# Designing a minibinder for bacterial 50S ribosomal protein L16

Target sequence: MKTAEKEWTYEEYLKLDDDKRYEIIGGRLVVAPAPRPRHQRVSRNLEFALWNYVRNEKIGEVFYAPIDVVLGDKFVFQPDIVFVSREREEIIDEDRAIFGTPDLVVEVVSPSTLGRDTLEKKEAYEKFGVKEFWLVYPEMKCVEVLALNEQGKYEIYDEGCIEEGKGEVRSEVIEGFKVRLEEIF

Starting binder: EVTFEDIIEILEIIAKDMLDIYPDYPSDDIRKLFTSEEFKKKYEEVKDEVIEDYAEENDLDEEEIKEFFKERKDSKQLRRYVIILMMFYKEQ

Here is the predicted structure of the unmutated complex.
């Protein structure tokens, strides 16, 4: 018989008086450590490509960690990159956080957050209706683009690895956006 | 009942067993196994064996564990995670 763990809420998280970054994954409070340069470089390269496209097309906003995305009181994330479409900009509270479901989220998979955190995040993003979810694997030099189907379940929309010779991957939710894997890795 | 911690432990065991199959591969060559049909085949064999043994040792429902892996087969996420673990263990 497992002992029940305390379940954290966003309101409780806000009362913490320290310098640390946290996520709340189904009520579990998780410290988000600083990324290694390899992971940060990958995230930066992708964010640059994404923001450059989104800004030029004037179709929304792009943010990057650290930033709170509040999907629910027990579901508070800091995705590596977030896209919010122009039509959904009301979820952006300029002085606090993003309160609502972004259209696209990127997670750069880190050894320190692998496993439970990554698997739970995928389920949470699916549950709350994040239309598109990118899993980026710096060590593998792979990208997996997941999009929600009509049943609200993720399916692979696009994917690629440098080792497979795939030159680029595409977004579904951001029409016309694509990025070469060599620009990311 | 099967937890995410159980799934992670199973993946760690699979990674260690797969390293025993590929003992002389440098870390960069382990990454290349992702595209190998031979690796995919071995992964599936090792996975099935580990799931069976883990379920018995922990008095868990083997079919519940298998369903978790089946639901995620199309994303390739778990197989990628195993390779990342293999690379991590190799570097230690």
């Amino acid at each position: 018989m497992k002992t029940a763990e305390k379940e954290w809420t966003y309101e409780e998280y806000l009362k913490l008086d320290d310098d640390k970054r946290y996520e709340i994954i189904g009520g579990r409070l998780v410290v988000a450590p600083a990324p290694r340069p390899r992971h940060q470089r990958v995230s930066r390269n992708l964010e640059f490509a994404l923001w450059n496209y989104v800004r030029n097309e004037k179709i929304g906003e792009v943010f990057y960690a650290p930033i709170d995305v509040v999907l629910g009181d027990k579901f508070v994330f800091q995705p590596d990159i977030v896209f919010v479409s122009r039509e959904r900009e009301e979820i952006i509270d300029e002085d606090r956080a993003i309160f609502g479901t972004p259209d696209l989220v990127v997670e750069v998979v880190s050894p320190s957050t692998l496993g439970r955190d990554t698997l739970e995040k995928k389920e949470a993003y699916e549950k709350f209706g994040v239309k598109e979810f990118w899993l980026v694997y710096p060590e593998m030099k792979c990208v997996e683009v997941l999009a929600l189907n009509e049943q609200g379940k993720y399916e692979i929309y696009d994917e690629g690895c440098i080792e497979e010779g795939k030159g680029e991957v595409r977004s579904e939710v951001i029409e016309g956006f694509k990025v070469r894997l060599e620009e990311i890795f | 009942e099967v937890t995410f911690e159980d799934i992670i432990e199973i993946l760690e065991i699979i990674a260690k067993d797969m390293l025993d199959i590929y003992p002389d591969y440098p870390s960069d060559d382990i990454r290349k196994l992702f595209t190998s049909e031979e690796f995919k085949k071995k992964y599936e064999e090792v996975k099935d064996e580990v799931i069976e043994d883990y379920a018995e040792e922990n008095d868990l429902d083997e079919e519940e564990i298998k369903e978790f892996f089946k639901e995620r087969k199309d994303s390739k996420q778990l197989r990628r995670y195993v390779i990342i673990l293999m690379m991590f263990y190799k570097e230690q």

All structures and binding outcomes here are computed predictions, not measurements.

## F34Q and K76D

What happens when the starting binder, the first template, takes F to Q at position 34 and K to D at position 76?

The mutant scores about level with the template, which is kept. Position 34 loses its packing against the target's M140 and C161, and position 76 its salt bridge to the target's E159. The contacts do not explain why these losses cost so little.

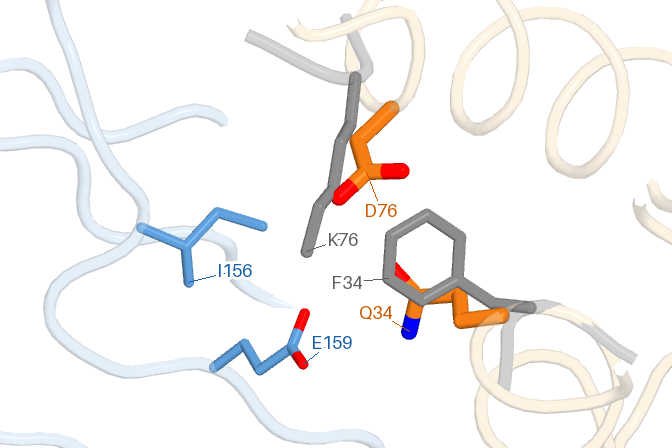
F34Q and K76D near target I156 and E159, with old side chains gray, new ones orange and target residues blue. These views use one predicted model apiece and draw its polar contacts as dashes; the discussion ignores those that don't recur across predictions.

## D74N

How does D to N at position 74, in helix 5, fare?

Predicted affinity rises, and this mutant becomes the template. The aspartate only grazes the target's I156, whereas the asparagine hydrogen-bonds to the target's K122. The binder's K73 also gains a backbone hydrogen bond to K122 and a salt bridge to the target's E126. A neutral amide may settle more easily beside this partly acidic surface.

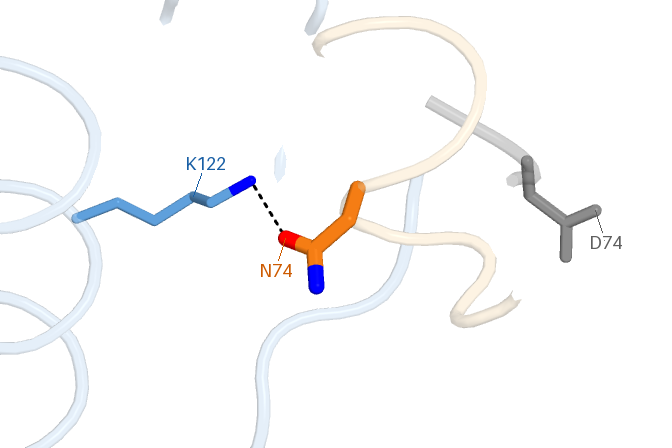
D74N with target K122.

## R31P and E38D

What follows from R to P at position 31 and E to D at position 38?

The mutant comes out ahead in the prediction, and both mutations carry forward. In helix 2, proline keeps the arginine's packing on the target's M140. It gives up a salt bridge to the target's E163 but removes a positive charge near the target's K141, possibly easing repulsion. Position 38 has no lasting contact either way, though its share cannot be separated.

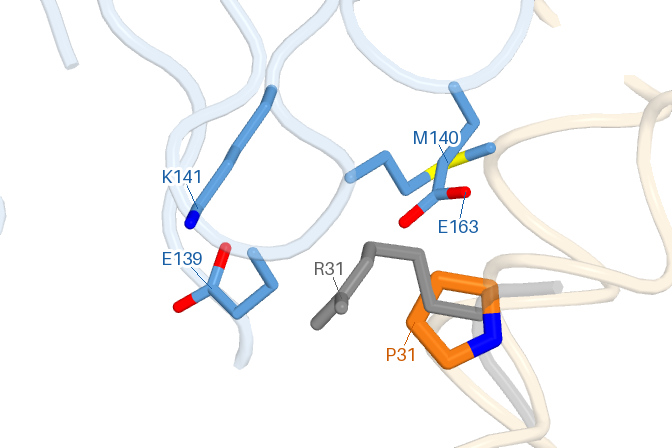
R31P with target E139, M140, K141 and E163.

## E67A and Y81N

What about E to A at position 67 with Y to N at position 81?

This mutant scores above the template and replaces it. The tyrosine in helix 5 lies against the target's G115, T118, L119 and Y137, while asparagine merely brushes that surface. Position 67 stays out of contact. The binder's P31 and F34 now reach the target's E139 and C142, respectively, suggesting that less bulk lets helix 2 seat better, though neither mutation is tested alone.

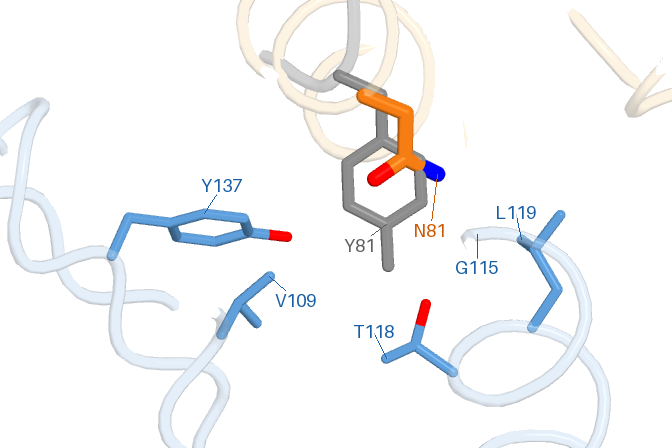
Y81N with target G115, T118, L119 and Y137.

## P31M and F68Y

How does the binder respond to P to M at position 31 and F to Y at position 68?

Predicted affinity falls sharply. Methionine keeps contact with the target's M140 but trades E139 for E163, and the binder's F34 leaves the target's C142 and C161. Either ring at position 68 just skims the target's L119. Disturbed packing around helix 2 is a plausible cause.

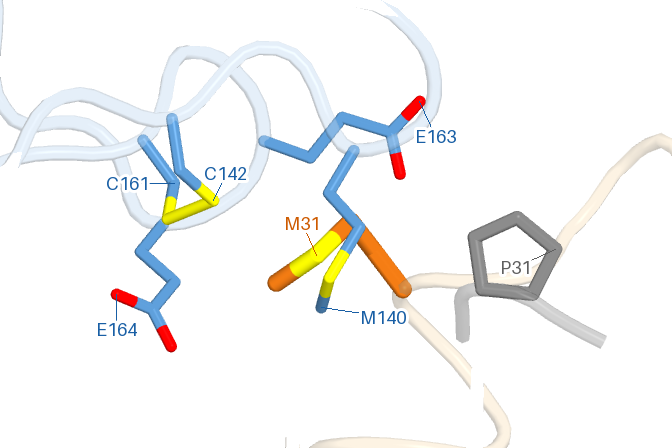
P31M with target M140, C142, C161, E163 and E164.

## L11M and I84V

What comes of L to M at position 11 and I to V at position 84?

The mutant scores below the template. The isoleucine in helix 5 packs against the target's V109, P111, Y137 and M140. The shorter valine loses V109 and Y137 while picking up L114, so it probably fills this hydrophobic patch less well. The new methionine adds only a faint touch on the target's L119.

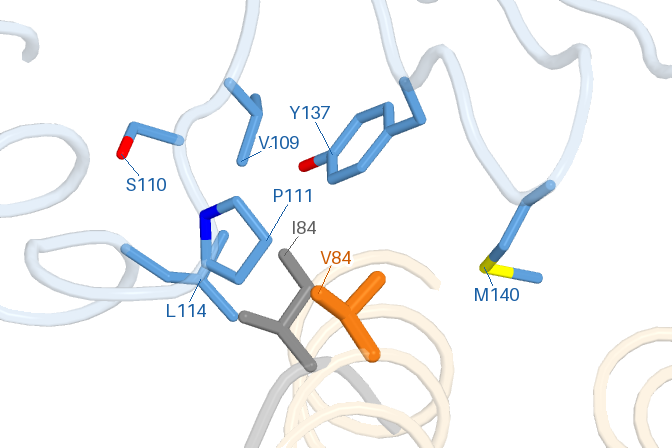
I84V with target V109, P111, L114, Y137 and M140.

## E37P and L85Y

Where do E to P at position 37 and L to Y at position 85 leave the design?

It comes out behind in the prediction. Position 37 makes no stable contact before or after. Tyrosine reaches the target's L114, which leucine does not, but the binder's E5 and I8 lose their hold on the target's R116. The ring may nudge helix 1 out of place.

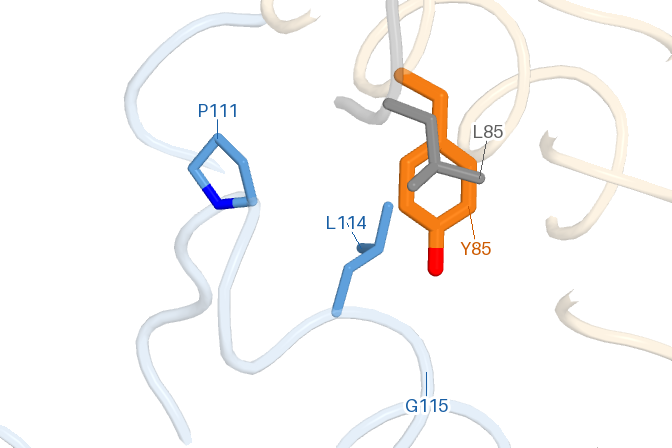
L85Y with target P111, L114 and G115.

## E64D and L85Y

And E to D at position 64, together with L to Y at position 85?

Predicted affinity falls. Position 64 stays off the interface, while tyrosine again meets the target's L114 and the same R116 contacts disappear. The repeated pattern points to the tyrosine, despite the packing it adds.

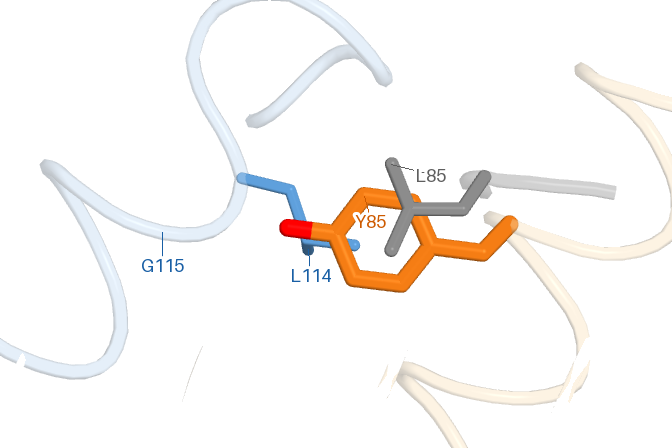
L85Y with target L114 and G115.

## K32F and N81H

What is the effect of K to F at position 32 and N to H at position 81?

The mutant scores far below the template. Phenylalanine makes a new contact with the target's E163, an acidic partner poorly suited to a nonpolar ring. Histidine presses on the target's L114, and the binder's F34 loses the target's C142. Like the earlier tyrosine, a ring at 81 may be too bulky, though either mutation could be responsible.

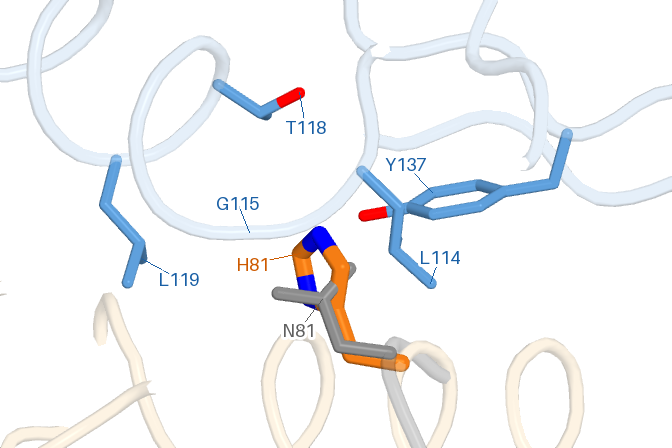
N81H with target L114, G115, T118, L119 and Y137.

## E5Y and I8F

How does helix 1 take E to Y at position 5 and I to F at position 8?

The mutant comes out behind in the prediction. Tyrosine loses the glutamate's salt bridge to the target's R116 and finds no lasting partner. Phenylalanine keeps the target's G115 but exchanges R116 for L114. Releasing the arginine is a likely cost.

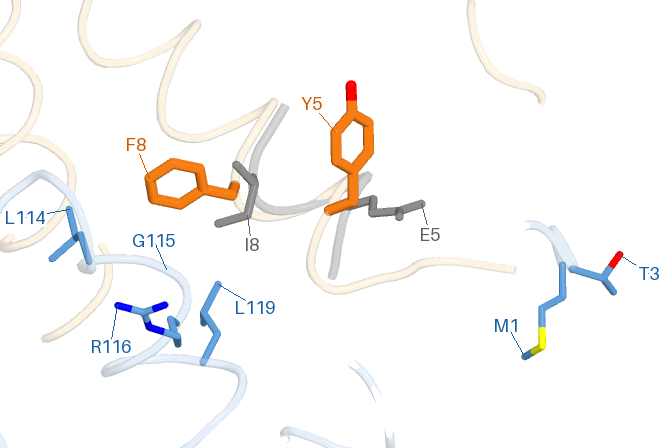
E5Y and I8F with target L114, G115, R116 and L119.

## P31N

What does P to N at position 31 do on its own?

Predicted affinity falls. Like methionine, asparagine touches the target's M140 and E163 instead of E139 and M140, and the binder's F34 slips off the target's C161. Proline's compact, rigid ring may position helix 2 better than arginine, methionine or asparagine does.

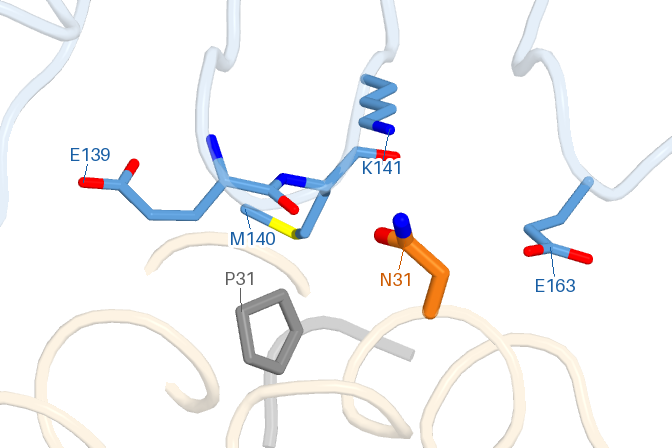
P31N with target E139, M140, K141 and E163.

## F4L

What happens with F to L at position 4?

The mutant scores about the same, so the template stands. Leucine packs on the target's L119, E120 and E123 just as phenylalanine does, suggesting that this helix 1 site has no need for an aromatic ring.

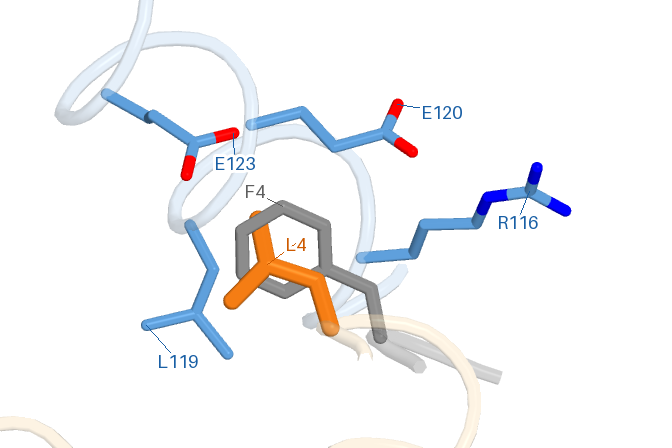
F4L with target R116, L119, E120 and E123.

## K90A

How does K to A at position 90 turn out?

It scores below the template. Neither residue, at the end of helix 5, has a stable target contact. The binder's P31 and F34 lose the target's E139 and C142, but the contacts do not show why this distant mutation affects them.

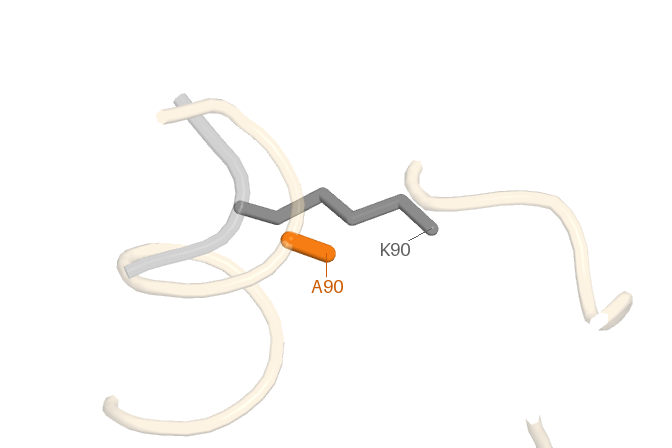
K90A, with no target residue near enough to draw.

## I7V and T35W

What results from I to V at position 7 and T to W at position 35?

Predicted affinity is essentially unchanged, and neither mutation is kept. Threonine touches the target's C161 and E164. Tryptophan adds M140, C142, E163 and a hydrogen bond to E164, but the binder's F34 loses both cysteines, so the gain may be only an exchange. Position 7 still just grazes the target's L119.

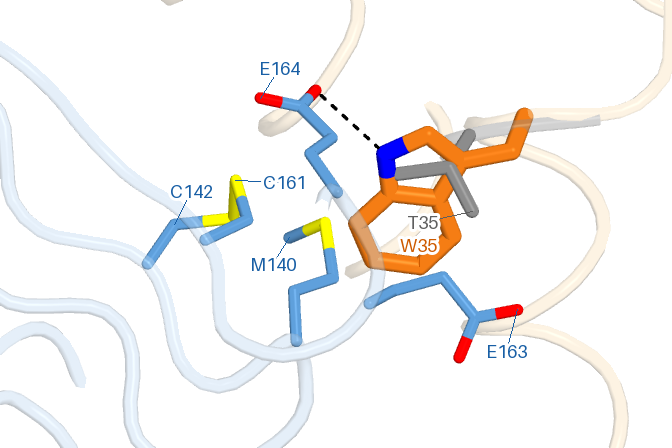
T35W with target M140, C142, C161, E163 and E164.

## F34A and K73F

What about F to A at position 34 with K to F at position 73?

The mutant comes out far behind in the prediction, and the binder shifts on the target. Alanine loses the packing on the target's M140, C142 and C161. In the loop, position 73 gives up the target's K122, E126 and Y154 for T118 and L119. Since an earlier template tolerates losing F34, the lysine may be the greater loss, but this pair cannot settle that.

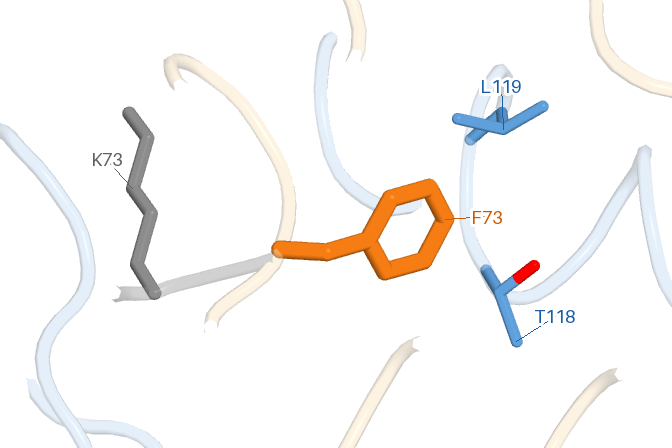
K73F with target T118 and L119.

## T3D and I83E

How do T to D at position 3 and I to E at position 83 fare?

Predicted affinity falls steeply. Aspartate forms a new salt bridge to the target's K2. Glutamate still lies against the target's M140, but puts a charge on a nonpolar side chain in an acidic neighborhood, probably a poor match. The binder's F34 also loses the target's C142 and C161.

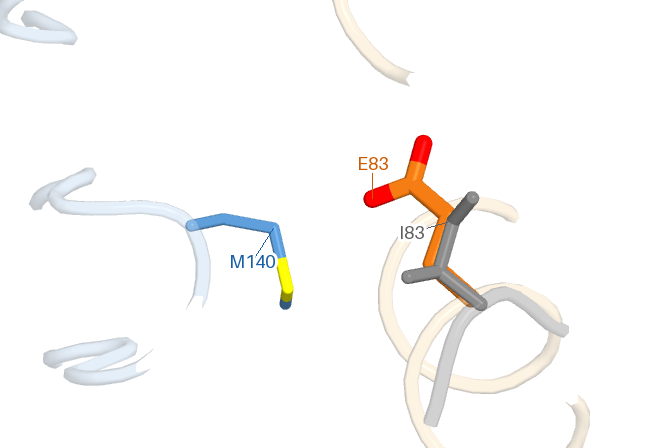
I83E with target M140.

## What the target wants

The best design carries R31P, E38D, E67A, D74N and Y81N. It scores far above the starting binder, with a confidently modelled interface.

Final binder: EVTFEDIIEILEIIAKDMLDIYPDYPSDDIPKLFTSEDFKKKYEEVKDEVIEDYAEENDLDEEEIKAFFKERKNSKQLRRNVIILMMFYKEQ

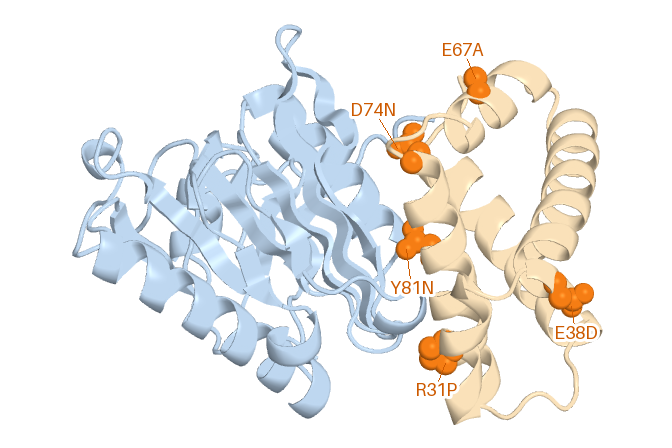
The final complex, with the target pale blue, the binder pale orange and side chains that differ from the start as orange spheres.

The predictions favor nonpolar packing around the target's M140, supplied by the binder's P31, F34, I83 and I84. Proline is preferred at 31 and isoleucine appears to suit 83 and 84, while the need for F34 is less certain.

Polar contacts flank this patch. The binder's N74 and the backbone of K73 hydrogen-bond to the target's K122, and the binder's K73 and R80 pair with the target's E126 and E144. In helix 1, the predictions favor E5 and I8 against the target's R116, and accept either phenylalanine or leucine at 4.

They disfavor mutants with rings at binder positions 8, 81 or 85, or an acid at 83, although each is tested alongside another mutation. Extra contact with the target's L114 repeatedly accompanies lower predicted affinity, so preserving the existing fit looks more promising than adding bulk.